A nanobody against a DUF5615 family PIN-like protein

An arginine stands at the end of a helix in the target, a DUF5615 family PIN-like protein from Hyphomicrobiales. Its long, positively charged side chain marks a site made of that helix, a short loop and the strand that follows.

Target sequence: MRVLVDAQLPPRLAHRLKELGHDATHVFEPGLATAKDDVIWEQALVRRAALITKDRDFVTLRVAKQSGPQIIWLRLGNCDTNSLIDRITGSLDLVIAAVDRGEGVIEVIPQ

Starting nanobody: QVQLQESGGGLVQAGGSLRLSCAASGGTSSIAVMAWFRQAPGKAREFAAGIRWSTGRTDYEDSVKGRFTISRDNAKNTMYLQMNSLKPEDTAVYYCAASNISVLRGLSEEGIYNYWGKGTQVTVSS

Predicted complex (target, then binder):
């Protein structure tokens, strides 16, 4: 799975996904940590990557356009980085299968 | 682990009604969607109806639209399927399914569901 990890998520998530054999890039790596949402959106498209984000605004835009990058929307409560990574990896097989089917928005409820 | 228990199946005459229930227990706060699938004898299991747990938005297979109504009771962690105007073609084992993910396109893809009940038999006689 190829993914771009949004700035609000920890770089360690991208590292863990790389350890699991995925093509994961945190937006910090190409120097995009302060880039506006439209730049992040375009980068996900150019890379042919799914965008992992906590930001509902990307979901709203994806629904409104009916096109764009695949959005993996993490609906997380308060949790530390280790707990976040564990919760996401627990649903990862379902997320990968949904990405492979071409689903436009994948909402992940962690726990 | 989420655990699912169906009830309410049985024998009914054509034109009749049944109400199925699916009680969820375990890690239910992580449920994004629930759905009913059905498998008629000699056929593949197919989607009947689904509901997005947080919003209550529903999807229906075309063959059941207008006859079946899916609903939820968040306080009881229970999903229902009200089946009206039943036909012999509705005869199947009905399965409750749940998932930690939701998808934009719809709820009909069997592969999005990672928790399944044992099923309940519905038989519609002519």
């Amino acid at each position: 799975m190829r993914v771009l990890v949004d700035a609000q998520l920890p770089p360690r998530l991208a590292h863990r996904l790389k350890e699991l054999g995925h093509d994961a890039t945190h937006v910090f790596e190409p120097g995009l940590a302060t880039a506006k949402d439209d730049v992040i959106w375009e980068q996900a498209l150019v890379r042919r990557a799914a965008l992992i984000t906590k930001d509902r605004d990307f979901v709203t835009l994806r629904v409104a356009k009916q096109s764009g990058p695949q959005i993996i929307w993490l609906r997380l409560g308060n949790c530390d980085t280790n707990s976040l990574i564990d919760r996401i990896t627990g649903s990862l097989d379902l997320v990968i299968a949904a990405v492979d089917r071409g689903e436009g928005v994948i909402e992940v409820i962690p726990q | 682990q989420v655990q699912l228990q169906e009830s309410g199946g049985g024998l009914v005459q054509a034109g009749g009604s049944l109400r199925l229930s699916c009680a969820a227990s375990g890690g239910t706060s992580s449920i994004a969607v629930m759905a009913w699938f059905r498998q008629a004898p000699g056929k593949a299991r197919e989607f009947a109806a689904g509901i997005r747990w947080s919003t209550g938005r529903t999807d229906y297979e075309d063959s059941v639209k207008g006859r079946f109504t899916i609903s939820r009771d968040n306080a009881k962690n229970t999903m229902y399927l009200q089946m009206n105007s039943l036909k012999p073609e509705d005869t199947a084992v009905y399965y409750c399914a749940a998932s930690n993910i939701s998808v934009l396109r719809g709820l009909s893809e069997e592969g999005i569901y990672n928790y399944w009940g044992k099923g309940t038999q519905v038989t519609v006689s002519s």

All structures and outcomes described here were predicted by computer, and none was checked in the laboratory. Residues are numbered sequentially along each chain, not by an antibody scheme.

At the start, the nanobody's CDR3 loop ran along the target strand, making backbone hydrogen bonds from N100, S102 and L104 to target I109, E107 and V105. Each round mutated the nanobody and compared it with the parent sequence, meaning the best design up to that point.

Round 1 combined S30->V, S54->M, R105->P and I112->V. S30 had rested on target Q111, and R105 had formed a salt bridge with target E103, while S54 grazed target R75 and I112 grazed target L94 and R101. Predicted binding was essentially unchanged, so the parent stayed. V30 still met Q111, M54 reached target I109 and P110, and P105 lost steady contact. Gains and losses may have cancelled.

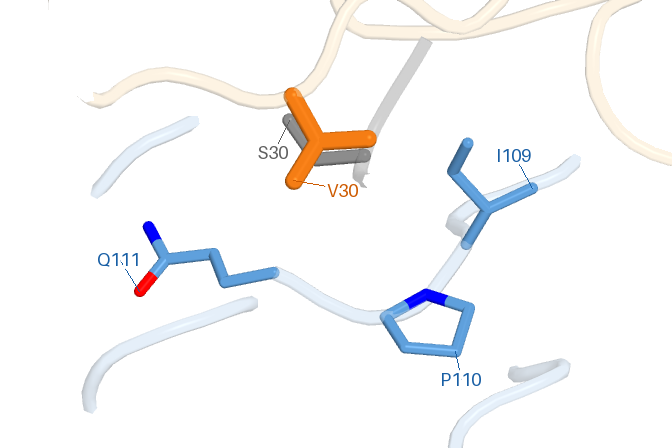
S30->V near target I109, P110 and Q111, with the old side chain gray, the new one orange and target residues blue. Throughout, dashed lines are the polar contacts of just the one model drawn; some don't hold up in repeat predictions, and the text doesn't count them.

Round 2 made S54->R alone, replacing the CDR2 serine that brushed target R75. The design ranked higher and became the parent sequence. R54 lay near target R56 and R75, where like charges would ordinarily repel, so the contacts do not explain the gain.

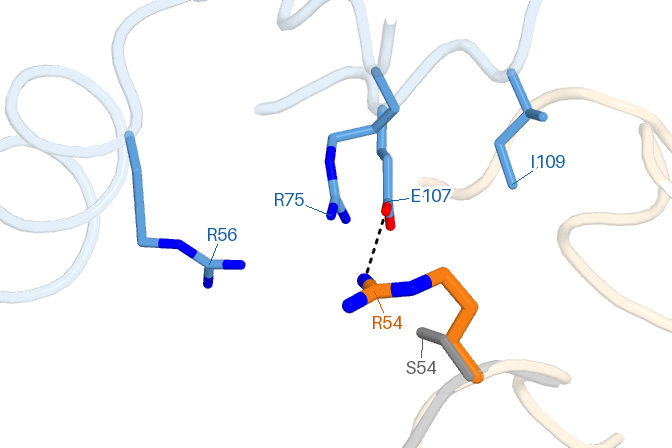
S54->R with target R56, R75, E107 and I109.

Round 3 tested N100->S in CDR3, where the asparagine bonded to the backbone of target I109 and leaned on target Q111. Predicted binding was weaker. S100 kept the backbone bond and hydrogen-bonded to target S91, but no longer met Q111, and nanobody I101 lost contact with target V108. The shorter side chain probably supported this stretch less well.

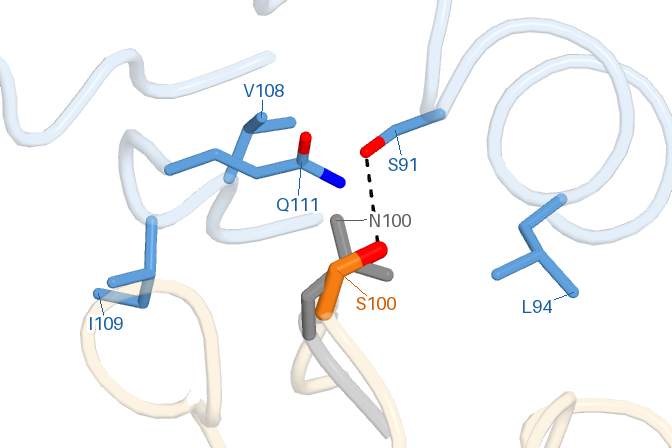
N100->S with target S91, L94, V108, I109 and Q111.

In round 4, S99->L replaced a CDR3 serine that only skimmed target L94. This was expected to hurt badly, and no reliable binding arrangement emerged. A leucine may be too bulky for the base of the loop.

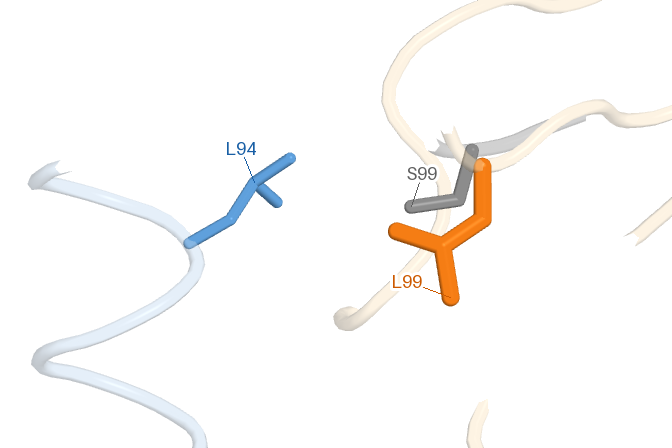
S99->L overlaid on the parent's pose, beside target L94.

Round 5 introduced S102->H at a residue whose backbone paired with target E107. The variant ranked lower. H102 preserved the pairing and added a hydrogen bond to E107, but nanobody I101 again lost target V108. The ring may have nudged the loop out of its best fit.

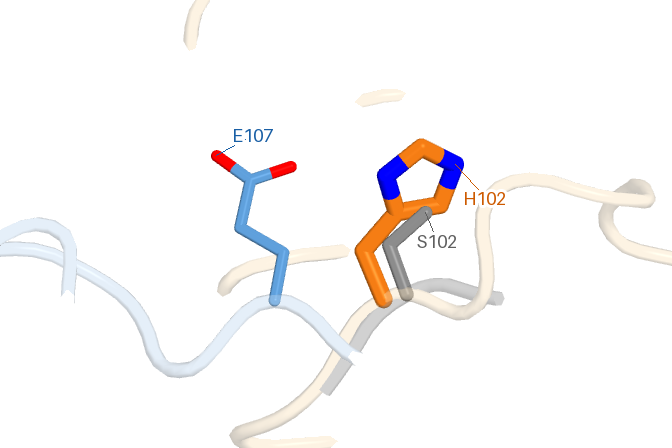
S102->H beside target E107.

Round 6 brought together S30->G, I31->L, S102->Y and V103->F. The old residues had contacted target Q111, I109 (faintly), E107 and E103, respectively. The set was predicted to weaken binding. The nanobody took a different pose, with Y102 against target A98, E103 and I106, F103 on target E107, and the G30 backbone bonded to target Q66. The two aromatic rings might have driven the shift, but no mutation was isolated.

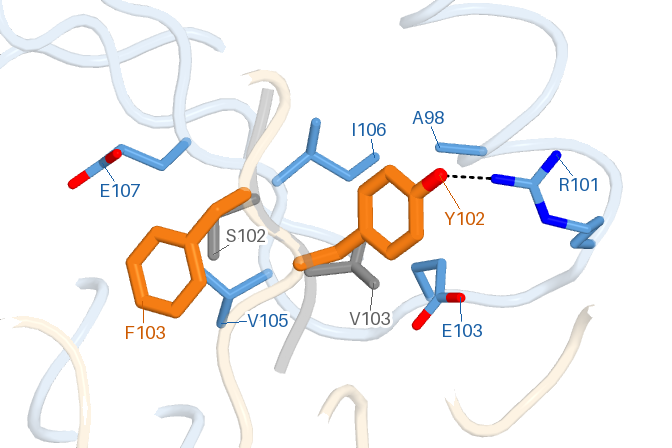
S102->Y and V103->F with target A98, R101, E103, V105, I106 and E107.

Round 7 tried S30->R, at the CDR1 serine resting on target Q111. The mutation was expected to hurt. R30 touched the same glutamine and found no new partner, leaving the decline without a clear cause.

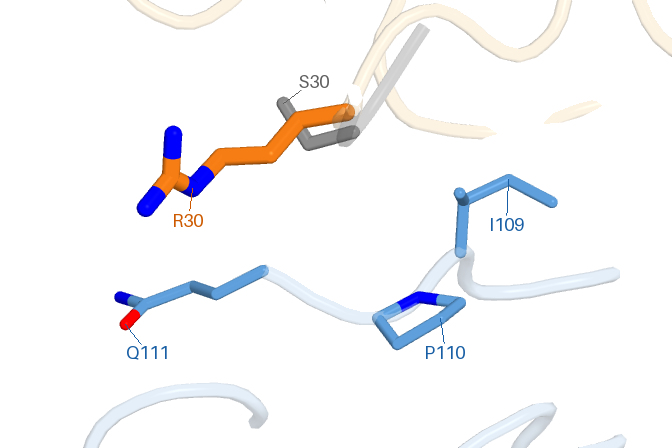
S30->R with target I109, P110 and Q111.

Round 8 applied S29->W, S102->R, I112->L and N114->V. S102 had paired with target E107 and N114 had lain against target L94, while S29 lightly touched target I109 and I112 lightly touched L94 and target R101. Predicted binding was far weaker. The complex could not be modelled with confidence, and the blame could not be assigned to one mutation.

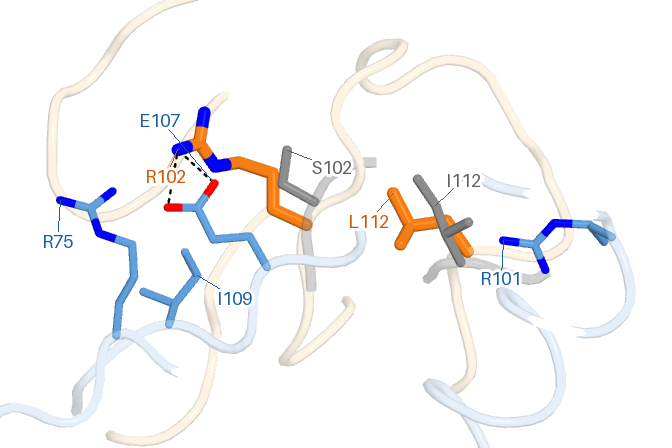
S102->R and I112->L with target R75, R101, E107 and I109.

In round 9, I101->Q altered the CDR3 residue nestled against target L94, I106 and V108. The design ranked far lower and had no dependable pose. Those target residues form a hydrophobic patch between helix and strand, where burying a polar amide would probably be costly.

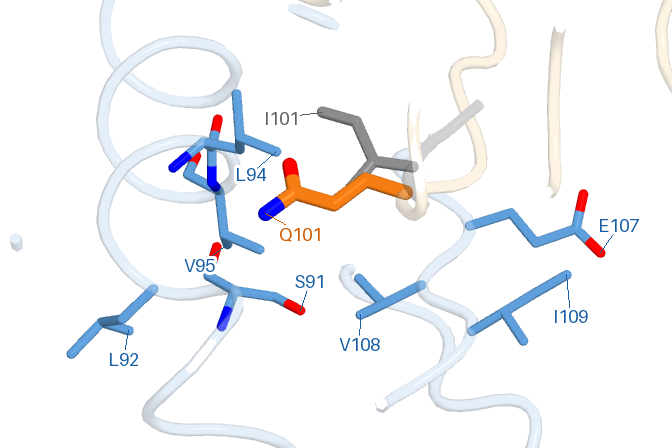
I101->Q overlaid on the parent's pose, with target S91, L92, L94, V95, E107, V108 and I109.

Round 10 combined I101->M, S102->V, V103->L and G111->R. The first three positions had met the hydrophobic patch, target E107 and target E103, and G111 had grazed target L94 and R101. Together they were predicted to weaken binding sharply, with no convincing complex. The patch may prefer isoleucine's branched shape, or R111 may have repelled target R101, but the round could not separate these possibilities.

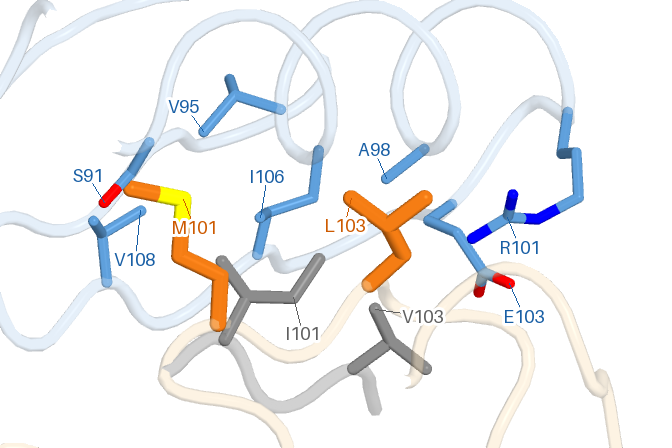
I101->M and V103->L overlaid on the parent's pose, with target S91, V95, A98, R101, E103, I106 and V108.

Round 11 made G111->D, at that same glycine beside target L94 and R101. It ranked lower, although D111 formed a salt bridge with R101. An exposed ion pair often gains little, and here it perhaps did not repay the loss of glycine's flexibility in this loop.

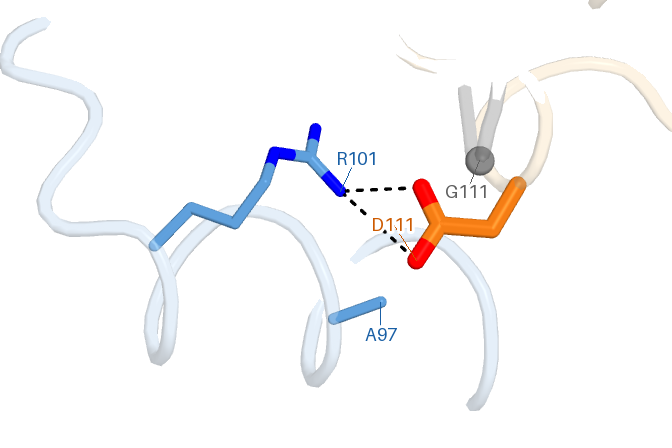
G111->D with target A97 and R101.

Round 12 tested S102->N, again at the serine paired with target E107. Predicted binding was stronger, and the mutation was carried forward. N102 kept the backbone bond, and its side chain both hydrogen-bonded to E107 and lay against it, though nanobody L104 lost its contact with target V63 and its backbone bond to target V105. Histidine had also bonded to E107, so the advantage probably came from the fit of the smaller amide.

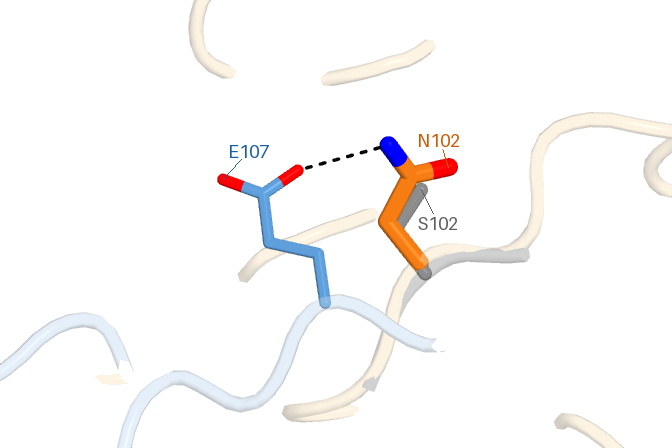
S102->N beside target E107.

Round 13 changed CDR3 with G106->T, E109->A, G111->D and I112->L. G106 had no lasting target contact, E109 lay against target R101, and G111 and I112 brushed R101 and target L94. The combination was expected to help, and all four mutations entered the parent sequence. A109 stayed against R101, D111 formed its salt bridge, L112 skimmed L94, and T106 remained clear of the target. Since G111->D alone had ranked lower on an earlier parent, its value may depend on its neighbors, such as the removal of the negative charge at nanobody position 109. No single mutation could be credited.

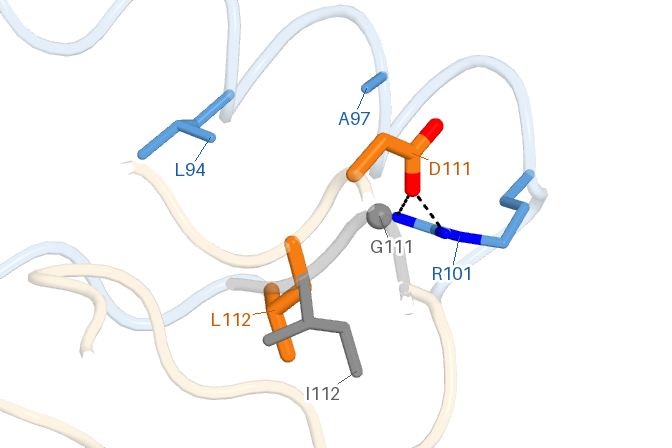
G111->D and I112->L with target L94, A97 and R101.

In round 14, R105->G removed an arginine that made a salt bridge with target E103 and a hydrogen bond to the backbone of target R101. The ranking hardly moved, and R105 was retained. The G105 backbone bonded to E103, while nanobody I101 gained target V95 and D111 gained target A97. As round 1 had suggested, this salt bridge seemed replaceable.

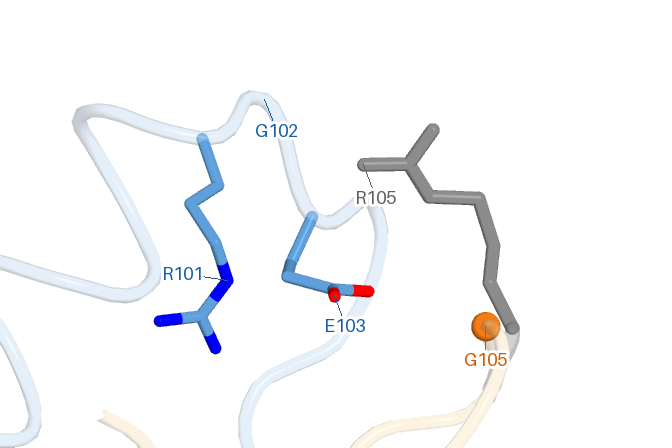
R105->G with target R101, G102 and E103.

Round 15 made N100->Y, where the asparagine now hydrogen-bonded to target S91 as well as the backbone of target I109. Predicted binding was about the same, so the parent stood. Y100 kept the backbone pairing and spread over target S91, L94 and V108, while nanobody S30 lost target Q111. The position evidently had room for a ring, but the added packing brought no net gain.

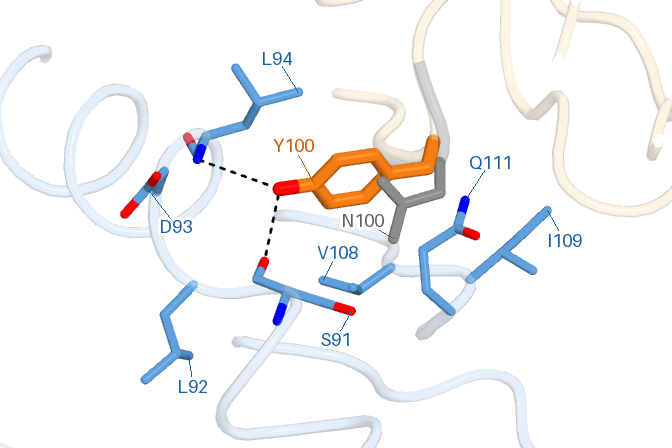
N100->Y with target S91, L92, D93, L94, V108, I109 and Q111.

Round 16 introduced N114->Y at the CDR3 asparagine lying on target L94. The variant ranked much lower, and its placement on the target was uncertain. The ring probably crowded the helix, as leucine at nanobody position 99 may have done.

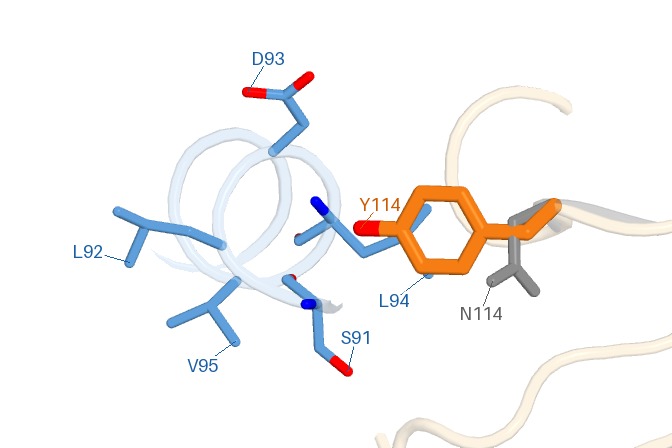
N114->Y overlaid on the parent's pose, with target S91, L92, D93, L94 and V95.

The best design was the one from round 13, carrying S54->R, S102->N, G106->T, E109->A, G111->D and I112->L. Its predicted binding was far stronger than that of the starting nanobody, and its interface was modelled confidently.

Final nanobody: QVQLQESGGGLVQAGGSLRLSCAASGGTSSIAVMAWFRQAPGKAREFAAGIRWRTGRTDYEDSVKGRFTISRDNAKNTMYLQMNSLKPEDTAVYYCAASNINVLRTLSAEDLYNYWGKGTQVTVSS

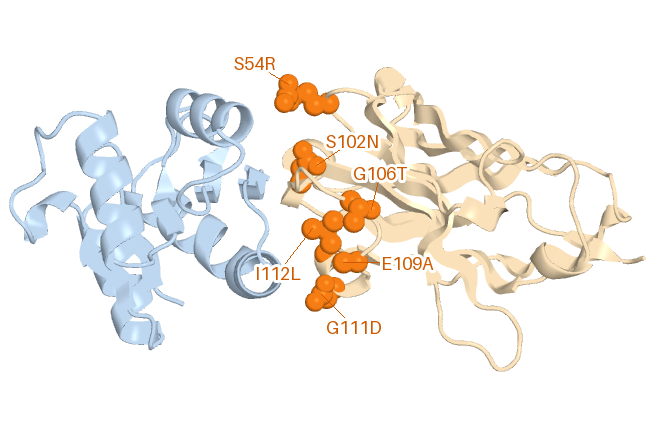
The whole final complex, with the target pale blue, the nanobody pale orange and the side chains that differ from the start as orange spheres.

For this target, the predictions favor a CDR3 that pairs its backbone with target E107 and I109 and sets an isoleucine, nanobody I101, into the patch of target L94, I106 and V108. They favor a compact amide at nanobody position 102 facing target E107, and asparagine or tyrosine over serine at position 100. Arginine at nanobody position 54 was preferred for unclear reasons, and aspartate at 111, facing target R101, was favored only alongside other loop changes. The predictions argue against a polar residue at nanobody position 101, bulky residues at 99 and 114 next to target L94, histidine at 102 and arginine at 30. An extra hydrogen bond or salt bridge was not, by itself, a dependable sign of stronger predicted binding.